# Changing a minibinder's side chains against a response regulator receiver domain

The target is a response regulator receiver domain-containing protein from Alphaproteobacteria.

Target sequence: MLILLVEDEPLILMDVESALIDAGFEVIAASNGEDAVGWIERRGAEIRAVLTDIRLGGRLSGWDVGRHARQTVPTMPVVYVSGDSAGDWTSQGVPSSVMIQKPFAFAQIISAVSLLMNQSDQIGHAPSA

Starting binder sequence: MSKSSKEKRRERLEKLKELADRNKEGLEKLKEVSSVEDKLKVFKEQNIISIQDPELLEKFSDVYQKHVLKFLDVLEEEIEKLEKKAEEEQ

Computed backbone of the complex, before any changes:
């Protein structure tokens, strides 16, 4: 299952990427919003979720990444990660997105991504009785 | 004087314990409430996640409660490893 991870701080990018891989996901890592949008345009149909920090170092923010993801794949799951309080998320976040504030445990990230991907996949981990 | 490796380890240990306590309290409080509004308050108070969609909130609550015990087990193992390293250094 392929996740687009967008984070401009290299050490955080490496740590979160490693945690996602250890949890069994495949990862496309983008260090800025422009690269993230490029990946969405090229491989959006393969990407199962977008995990993006809000503040990125280039012209495009995580808000822009999330909006572009939904313009390309209207049902794309989006998880925002923020160092700030949730003030802008209610107005800037795409519908049905979620947000996790820093500092976070990696399990908060894994749980959010797993949930959103399982909703789009009826062959989930829940047994049919 | 920069922080020693021993001091950095103690700070990490305290942070991990705080995260464990927050999620454990979140789980306990979630078991005591049933309304969407009350569940949202627990997630906000314990800084677990922000969700606008009520149906998604309910599903996350179920998934989080199911997974949080596994998360706490992993976190407690890391805490124990750091505590053992601290004992070995002294």
């Amino acid at each position: 299952m392929l996740i687009l991870l967008v984070e401009d701080e290299p050490l955080i990018l490496m740590d979160v990427e490693s945690a996602l891989i250890d949890a069994g996901f495949e990862v496309i890592a983008a260090s800025n919003g422009e690269d993230a949008v490029g990946w969405i345009e090229r491989r959006g149909a393969e990407i199962r979720a977008v995990l993006t920090d809000i503040r990125l170092g280039g012209r495009l923010s995580g808000w822009d990444v999330g909006r572009h993801a939904r313009q390309t794949v209207p049902t794309m799951p989006v998880v925002y990660v923020s160092g700030d309080s949730a003030g802008d998320w209610t107005s800037q976040g795409v519908p049905s997105s979620v947000m996790i504030q820093k500092p976070f445990a990696f399990a908060q990230i894994i749980s959010a991504v797993s949930l959103l991907m399982n909703q789009s996949d009826q062959i989930g981990h829940a047994p049919s009785a | 004087m920069s922080k020693s490796s021993k001091e950095k380890r103690r700070e990490r240990l305290e942070k991990l314990k705080e995260l464990a306590d927050r999620n454990k309290e979140g789980l306990e409080k979630l078991k005591e409430v049933s309304s969407v509004e009350d569940k949202l308050k627990v997630f906000k108070e314990q800084n677990i996640i922000s969700i606008q969609d009520p149906e998604l909130l309910e599903k996350f609550s179920d998934v989080y409660q199911k997974h949080v015990l596994k998360f706490l087990d992993v976190l407690e193992e890391e805490i124990e490893k750091l505590e053992k390293k601290a004992e070995e250094e002294q």

Nothing here is measured in a laboratory: every structure and every outcome is a computer prediction.

## Trial 1: L19E, S50W and Q52W

The predicted verdict on L19E, S50W and Q52W is that binding worsens. The binder gains a negative charge in place of Leu19 in helix 1, and bulky rings in place of Ser50 and Gln52 in the loop before helix 3. Neither this variant nor the starting binder has a reliable placement on the target, so contacts cannot explain the decline. The starting binder remains the working design.

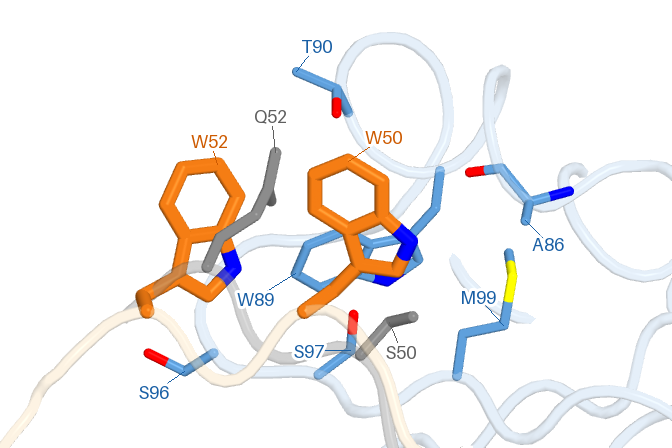
S50W and Q52W are drawn with target Trp89, Thr90 and Met99, with old side chains in gray, new ones in orange and target residues in blue. These views use one predicted model apiece and draw its polar contacts as dashes; the text follows the consensus of the predictions, so the two can differ.

## Trial 2: Q52R

The binder carrying Q52R is predicted to outperform the working design in binding the target. With glutamine at this loop position, the binder has no well-defined placement. With arginine it settles, and Arg52 lies against target Trp89 while hydrogen bonding to the backbone of target Trp89, Thr90 and Val94.

Arginine has a long reach and ends in a flat group rich in hydrogen-bond donors, which suits backbone carbonyls and aromatic rings alike. It plausibly gives an anchor to a binder that has too little else to hold it. Q52R joins the working design.

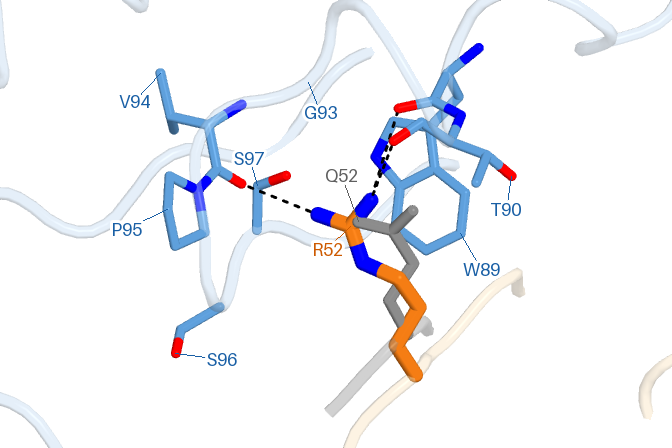
Q52R is shown with target Trp89, Thr90, Gly93 and Val94.

## Trial 3: V63L

Modeling suggests that with V63L the binder keeps about the same affinity. In binder helix 3, Val63 touches target Ser111, whereas the longer leucine reaches Leu115, a turn further along the same target helix. Binder Tyr64 also picks up contact with target Gln108.

In exchange, binder Arg52 loses its bond to the backbone of target Val94, and binder His67 no longer touches target Ile110. The gains and losses appear to cancel, and the working design stays as it is.

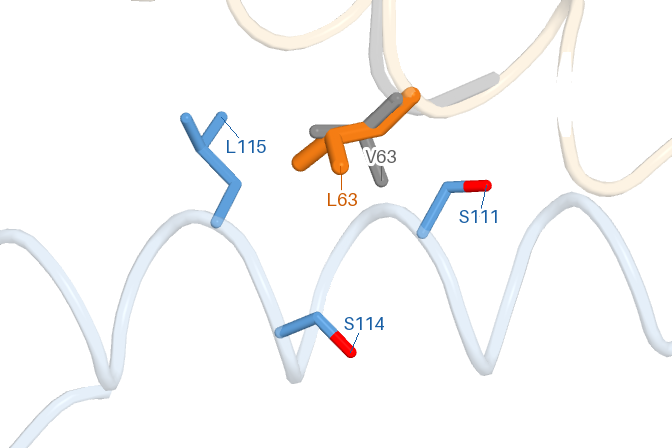
V63L is shown with target Ser111, Ser114 and Leu115.

## Trial 4: G26N, K59E and V63L

With G26N, K59E and V63L together, engagement with the target is expected to strengthen. In binder helix 3, Glu59 keeps the contact that lysine had with target Leu115 and adds hydrogen bonds to target Asn118 and Gln119, whose amides are natural partners for a carboxylate. Binder Leu63 now spans target Ser111, Ser114 and Leu115. Position 26, in helix 1, has no lasting target contact before or after.

Binder Tyr64 again meets target Gln108. Meanwhile binder Arg22 loses a bond to the backbone of target Pro103, and binder Ile48 and Leu56 stop resting against target Gln108 and Leu116, respectively. Since V63L alone makes little difference, Glu59 is a tempting explanation, but its effect is not isolated. All three changes enter the working design.

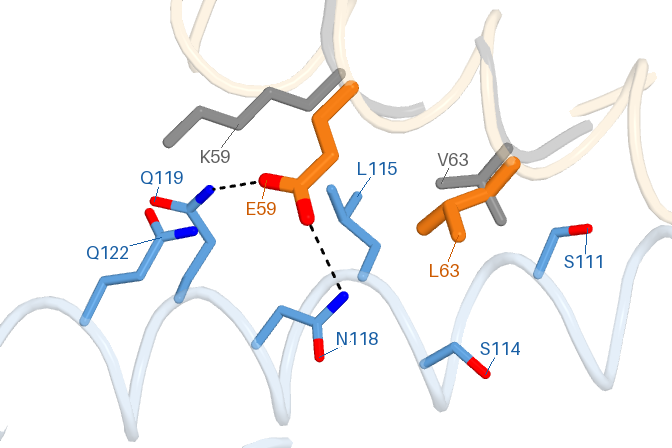
K59E and V63L are shown with target Ser111, Leu115, Asn118 and Gln119.

## Trial 5: I51V, F60Y and H67S

For I51V, F60Y and H67S, the computed verdict is far worse binding. In the working design, Ile51 of the loop touches Val98 on a target strand. From helix 3, Phe60 covers target Ser111, Ala112 and Leu115, while His67 lies against target Ala107, Ile110 and Ser111 and hydrogen bonds to that serine.

The variant cannot be placed reliably. Shorter side chains at 51 and 67 may leave gaps, and a hydroxyl at 60 may crowd a largely nonpolar contact. None of the changes is kept.

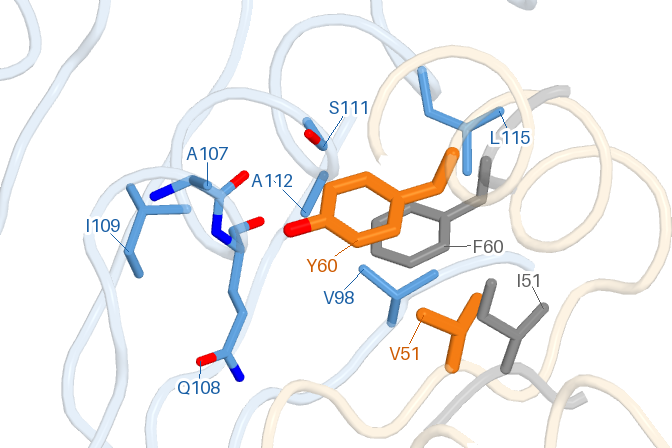
F60Y and I51V are overlaid on the working design's pose, with target Val98, Ser111, Ala112 and Leu115.

## Trial 6: L56Y

Carrying L56Y, the binder falls far short of the working design in predicted binding. Leu56, early in binder helix 3, nestles against target Leu115 and Gln119, and with tyrosine no clear binding arrangement emerges. A rigid aromatic ring may not fit where the smaller, branched side chain does. Leucine stays.

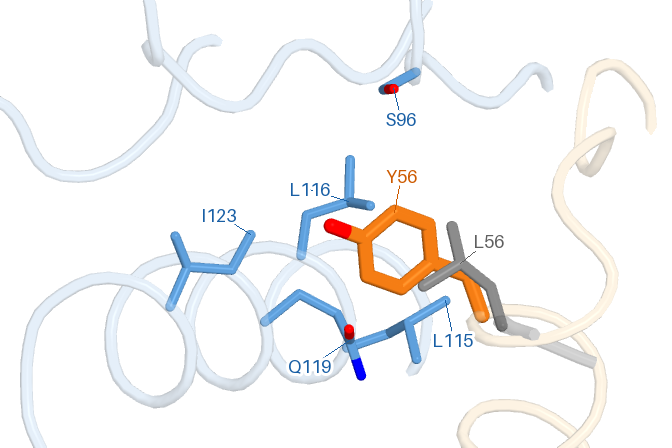
L56Y is overlaid on the working design's pose, with target Leu115, Leu116 and Gln119.

## Trial 7: R52L, L56R and E59K

Modeling suggests that R52L, L56R and E59K cost the binder much of its affinity, and its position on the target becomes uncertain. Leucine at binder position 52 cannot make arginine's side-chain bonds to the backbone of target Trp89, Thr90, Gly93 and Val94. The other changes put positive charges at positions facing target Leu115 and remove the carboxylate that bonds to target Asn118 and Gln119. Any of these could contribute, and all are dropped.

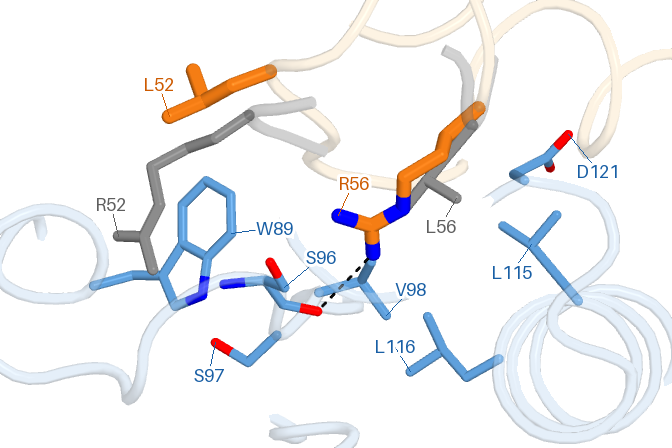
R52L and L56R are shown with target Trp89, Val98, Leu115 and Leu116.

## Trial 8: R52Q, E59F and Y64E

With R52Q, E59F and Y64E, predicted engagement fades sharply, leaving no dependable complex. The binder's loop gives up its arginine beside target Trp89. In helix 3, Phe59 cannot reproduce glutamate's bonds to target Asn118 and Gln119, and Glu64 puts a charge where a ring lay against target Ala107 and Gln108. The trial cannot separate these effects, and the working design is unchanged.

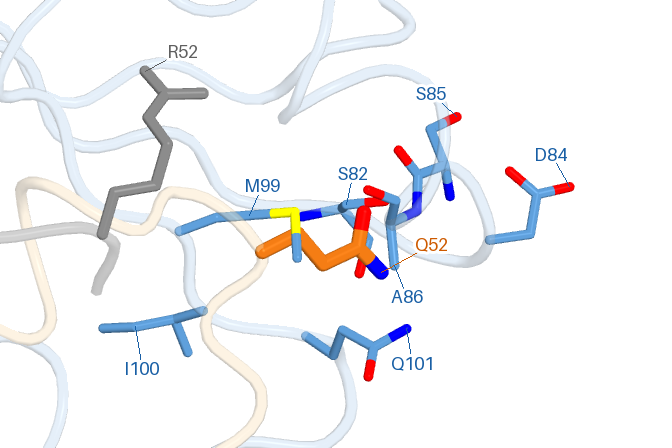
R52Q is overlaid on the working design's pose, with target Asp84, Ser85, Met99 and Gln101.

## Trial 9: I51M, R52V and H67S

The predicted verdict on I51M, R52V and H67S is much weaker binding. The variant has no trustworthy placement, so the old contacts are the only guide. In the binder's loop, flexible methionine may fit target Val98 less snugly than isoleucine, and valine lacks arginine's reach toward the backbone around target Trp89. In helix 3, serine is probably too short to cover target Ala107 and Ile110 as histidine does. The set is discarded with no single cause identified.

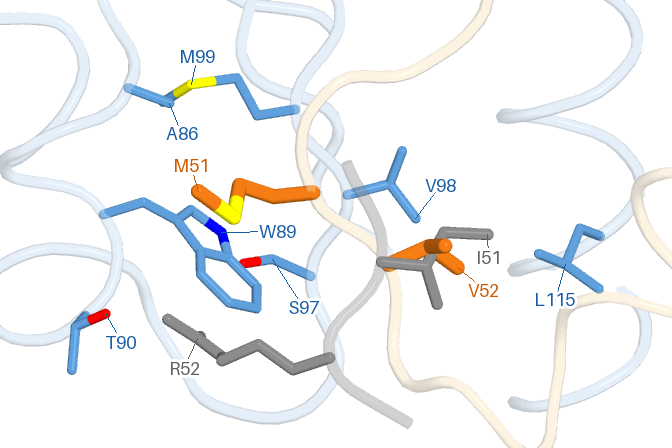
R52V and I51M are shown with target Trp89, Thr90, Val98 and Met99.

## Trial 10: L56F

The binder carrying L56F is predicted to underperform the working design by a wide margin. Binder Leu56's contacts with target Leu115 and Gln119 again give way to an unsettled complex. Phenylalanine has no hydroxyl, so that group alone is unlikely to explain the earlier tyrosine result. The shared ring is the likelier problem, suggesting that shape matters here as well as hydrophobicity. Leu56 is retained.

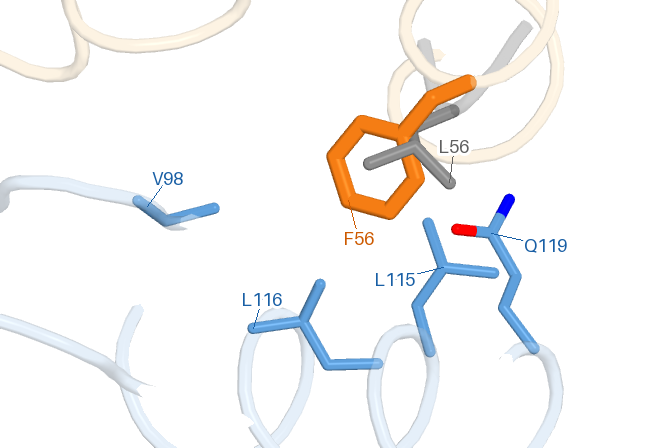
L56F is shown with target Val98, Leu115, Leu116 and Gln119.

## Trial 11: L63R

Modeling indicates a large loss of affinity upon L63R. Binder Leu63 lies across target Ser111, Ser114 and Leu115, while the arginine variant finds no convincing fit. Valine and leucine both support a defined complex, so this spot seems to prefer a compact nonpolar side chain to a long, charged one. The change is not kept.

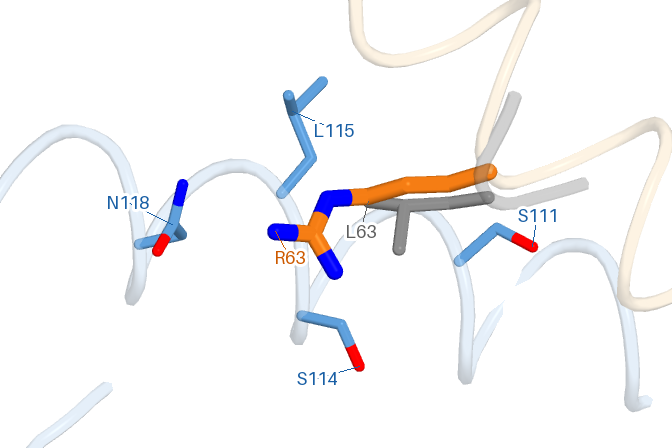
L63R is shown with target Ser111, Ser114, Leu115 and Asn118.

## Trial 12: I48F, I49V and F60Q

Engagement is expected to weaken greatly with I48F, I49V and F60Q. In the working design's loop, the backbone of Ile48 bonds to target Gln108, and Ile49 sits against Val98 and Ile100 of the target strand. The changes enlarge the first side chain, trim the second, and put a polar amide in place of the ring covering target Ala112 and Leu115.

No reliable complex results, perhaps because nonpolar contact suffers along both strand and helix. All three changes are set aside.

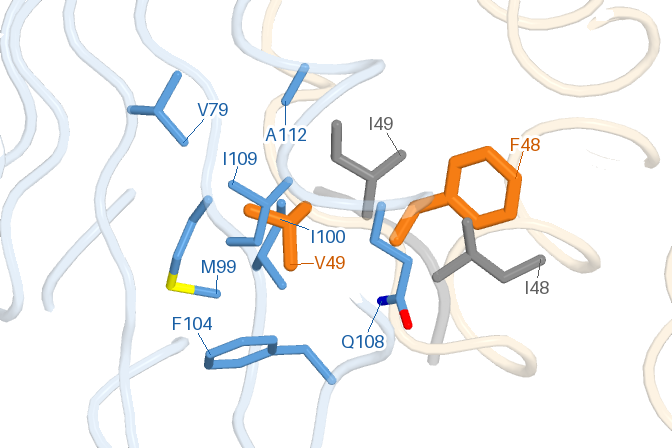
I49V and I48F are overlaid on the working design's pose, with target Ile100, Phe104, Gln108 and Ala112.

## Trial 13: N47F, L56R and Y64Q

For N47F, L56R and Y64Q, the computed verdict is a steep drop in binding, with no settled placement. Binder Asn47 bonds to target Gln108 through its backbone, which phenylalanine could also do unless it reshapes the loop. In helix 3, Arg56 brings a charge to the position facing target Leu115, and Gln64 removes the ring beside target Ala107 and Gln108. Their separate costs are unknown, and none is carried forward.

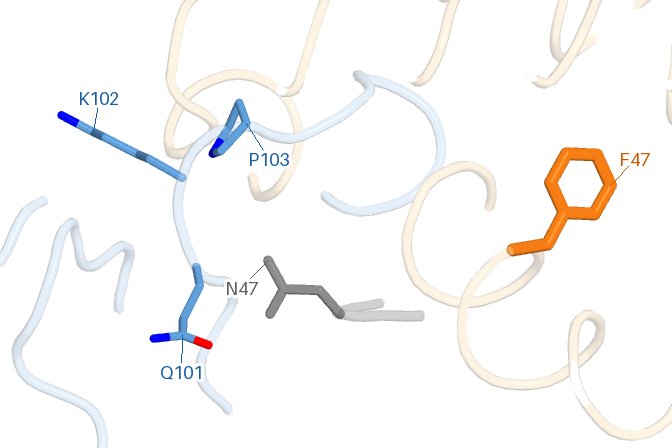
N47F is overlaid on the working design's pose, with target Gln101, Lys102 and Pro103.

## Trial 14: S4E, V36I and R52Q

The binder carrying S4E, V36I and R52Q roughly matches the working design in predicted binding. Positions 4 and 36, in binder helices 1 and 2, make no persistent target contact in either form. Binder Gln52 still leans against target Trp89 but lacks arginine's bonds to the target backbone.

This qualifies the lesson of trial 2. The changes adopted in trial 4 may have made arginine dispensable, or S4E and V36I may compensate indirectly. It also suggests that the loss in trial 8 owes more to E59F or Y64E than to R52Q. The working design stays as it is, with Arg52.

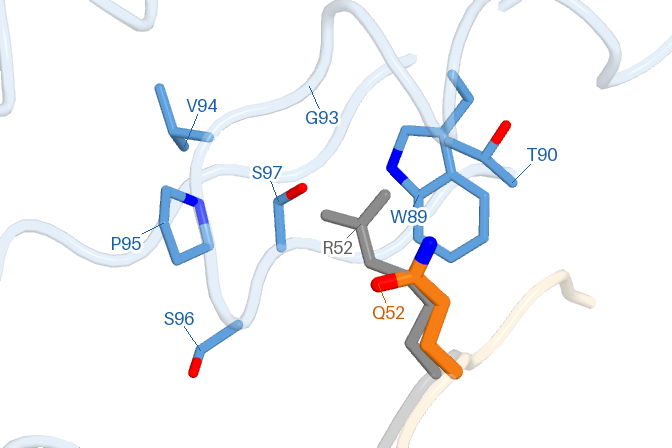
R52Q is shown with target Trp89, Thr90, Gly93 and Val94.

## Trial 15: Y64N

Modeling suggests that Y64N sharply lowers affinity. Binder Tyr64 rests against target Ala107 and Gln108, and its backbone bonds to target Ser111. Asparagine offers the same backbone groups, yet the variant has no clear place on the target. This isolated change points to the value of tyrosine's broad side chain, though asparagine's poorer fit in helices may also matter. Tyrosine stays.

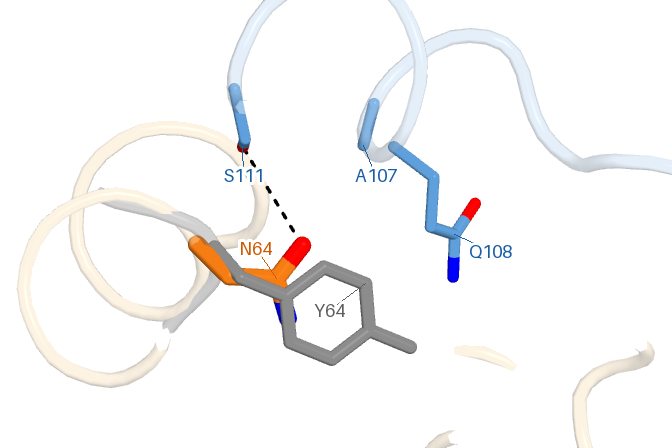
Y64N is shown with target Ala107, Gln108 and Ser111.

## Trial 16: I48S

The I48S variant's predicted engagement falls steeply, and its placement becomes uncertain. The contacts do not readily explain this, since binder Ile48's only steady link is a backbone hydrogen bond to target Gln108, which serine could also form. Its nonpolar side chain may help hold the loop in shape. The working design keeps Ile48.

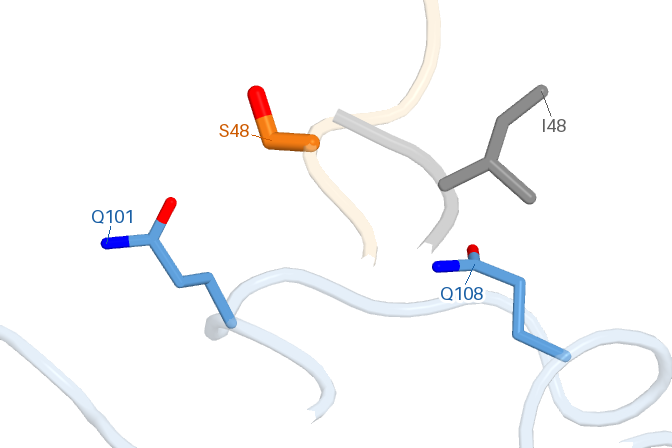
I48S is overlaid on the working design's pose, with target Gln101 and Gln108.

## Trial 17: S50V, D53Q and Y64H

The predicted verdict on S50V, D53Q and Y64H is far poorer binding. In the working design's loop, Ser50 touches target Trp89 and Met99 and bonds backbone to backbone with that methionine, while Asp53 bonds to target Ser96.

The variant lacks a dependable fit. Branched valine may crowd the backbone pairing, glutamine may be a poor substitute for the short carboxylate, and histidine may cover target Ala107 and Gln108 less well than tyrosine. None of the three is adopted.

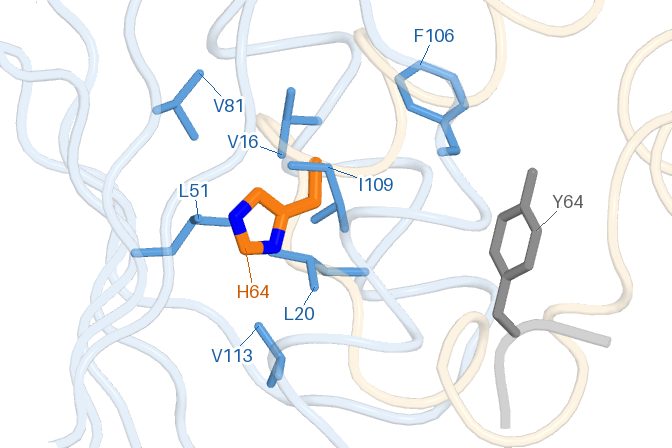
Y64H is overlaid on the working design's pose, with target Phe106, Ile109 and Val113.

## Trial 18: I49V, E59R and L63F

With I49V, E59R and L63F, the binder is predicted to trail far behind the working design, and no well-defined complex forms. Binder Val49 offers less surface to target Val98 and Ile100, and binder Arg59 reverses the charge facing target Asn118 and Gln119. A ring at binder position 63 may also be too bulky against target Ser111, Ser114 and Leu115. The effects cannot be separated, and the set is dropped.

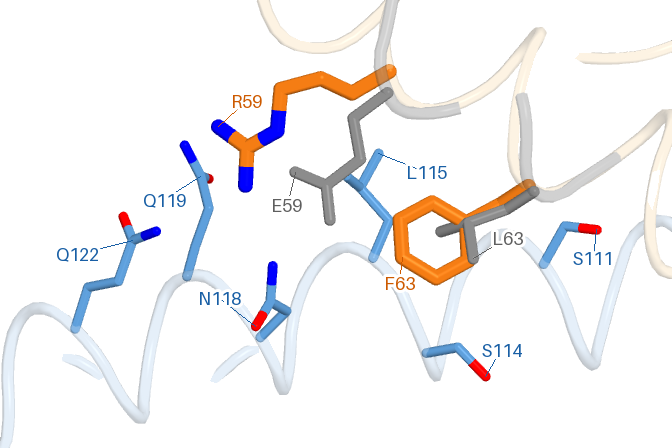
L63F and E59R are shown with target Ser114, Leu115, Asn118 and Gln119.

## Trial 19: K3E, E7K and F71E

Modeling suggests that upon K3E, E7K and F71E the binder gains a great deal of affinity. Phe71, in binder helix 3, has no lasting target contact, but Glu71 hydrogen bonds to the backbone of target Ala107. That residue lies in the first turn of a helix, where free backbone NH groups typically welcome a carboxylate. Binder His67 loses its hydrogen bond to target Ser111 but still touches it.

Positions 3 and 7 in helix 1 have no steady part in the interface before or after. Capping of the target helix by Glu71 is therefore a plausible explanation, though the gain belongs to the three changes together. All enter the working design.

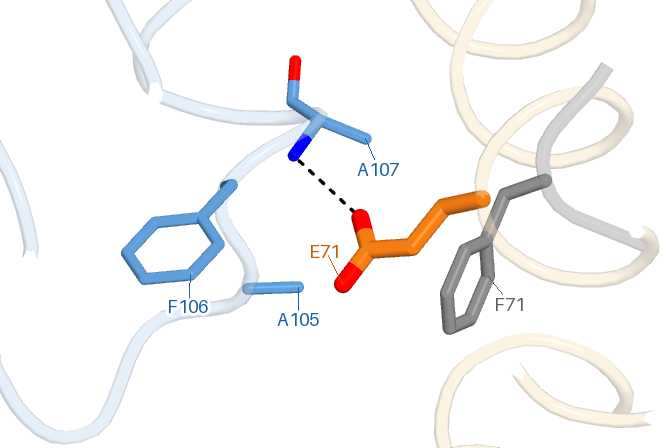
F71E is shown with target Ala105, Phe106 and Ala107.

## The resulting design

The best design is that of trial 19, which carries K3E, E7K, G26N, Q52R, K59E, V63L and F71E. It is predicted to bind far better than the starting binder, through a confidently modeled interface.

Final binder sequence: MSESSKKKRRERLEKLKELADRNKENLEKLKEVSSVEDKLKVFKEQNIISIRDPELLEEFSDLYQKHVLKELDVLEEEIEKLEKKAEEEQ

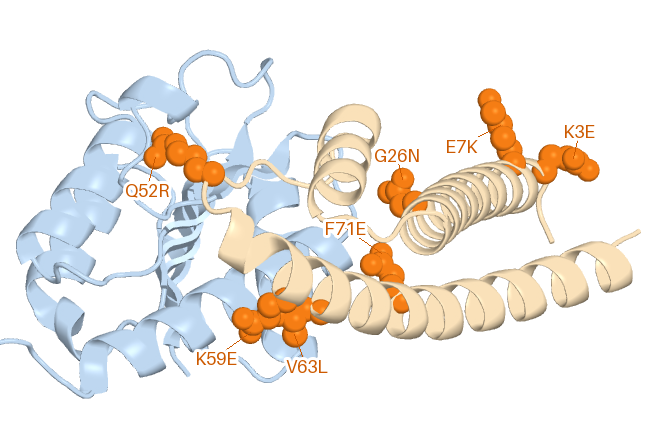
The whole final complex is shown with the target in pale blue, the binder in pale orange and side chains that differ from the start as orange spheres.

## What this target wants from a binder

The predictions favor a binder helix laid along the target helix from Ala107 to Gln119. Its nonpolar face has leucines at 56 and 63 and phenylalanine at 60, gathered around target Leu115, with binder Tyr64 and His67 covering the area near target Ala107. Glutamates flank this face, with Glu59 bonding to target Asn118 and Glu71 to the backbone of target Ala107, although neither is tested alone.

They also favor a loop that follows the target strand. Binder Ile49 and Ile51 supply nonpolar contact around target Val98, small Ser50 pairs with the backbone of target Met99, and the binder backbone at 47 and 48 bonds to target Gln108. Arginine at 52, beside target Trp89, helps the starting binder, though glutamine is tolerated in one later variant.

The clearest things to avoid, each predicted from a single change, are aromatic rings at binder position 56, arginine at 63, asparagine at 64 and serine at 48. Combined changes more tentatively argue against shortening 49, 51 or 67, making 60 more polar, or placing a positive charge at 56 or 59.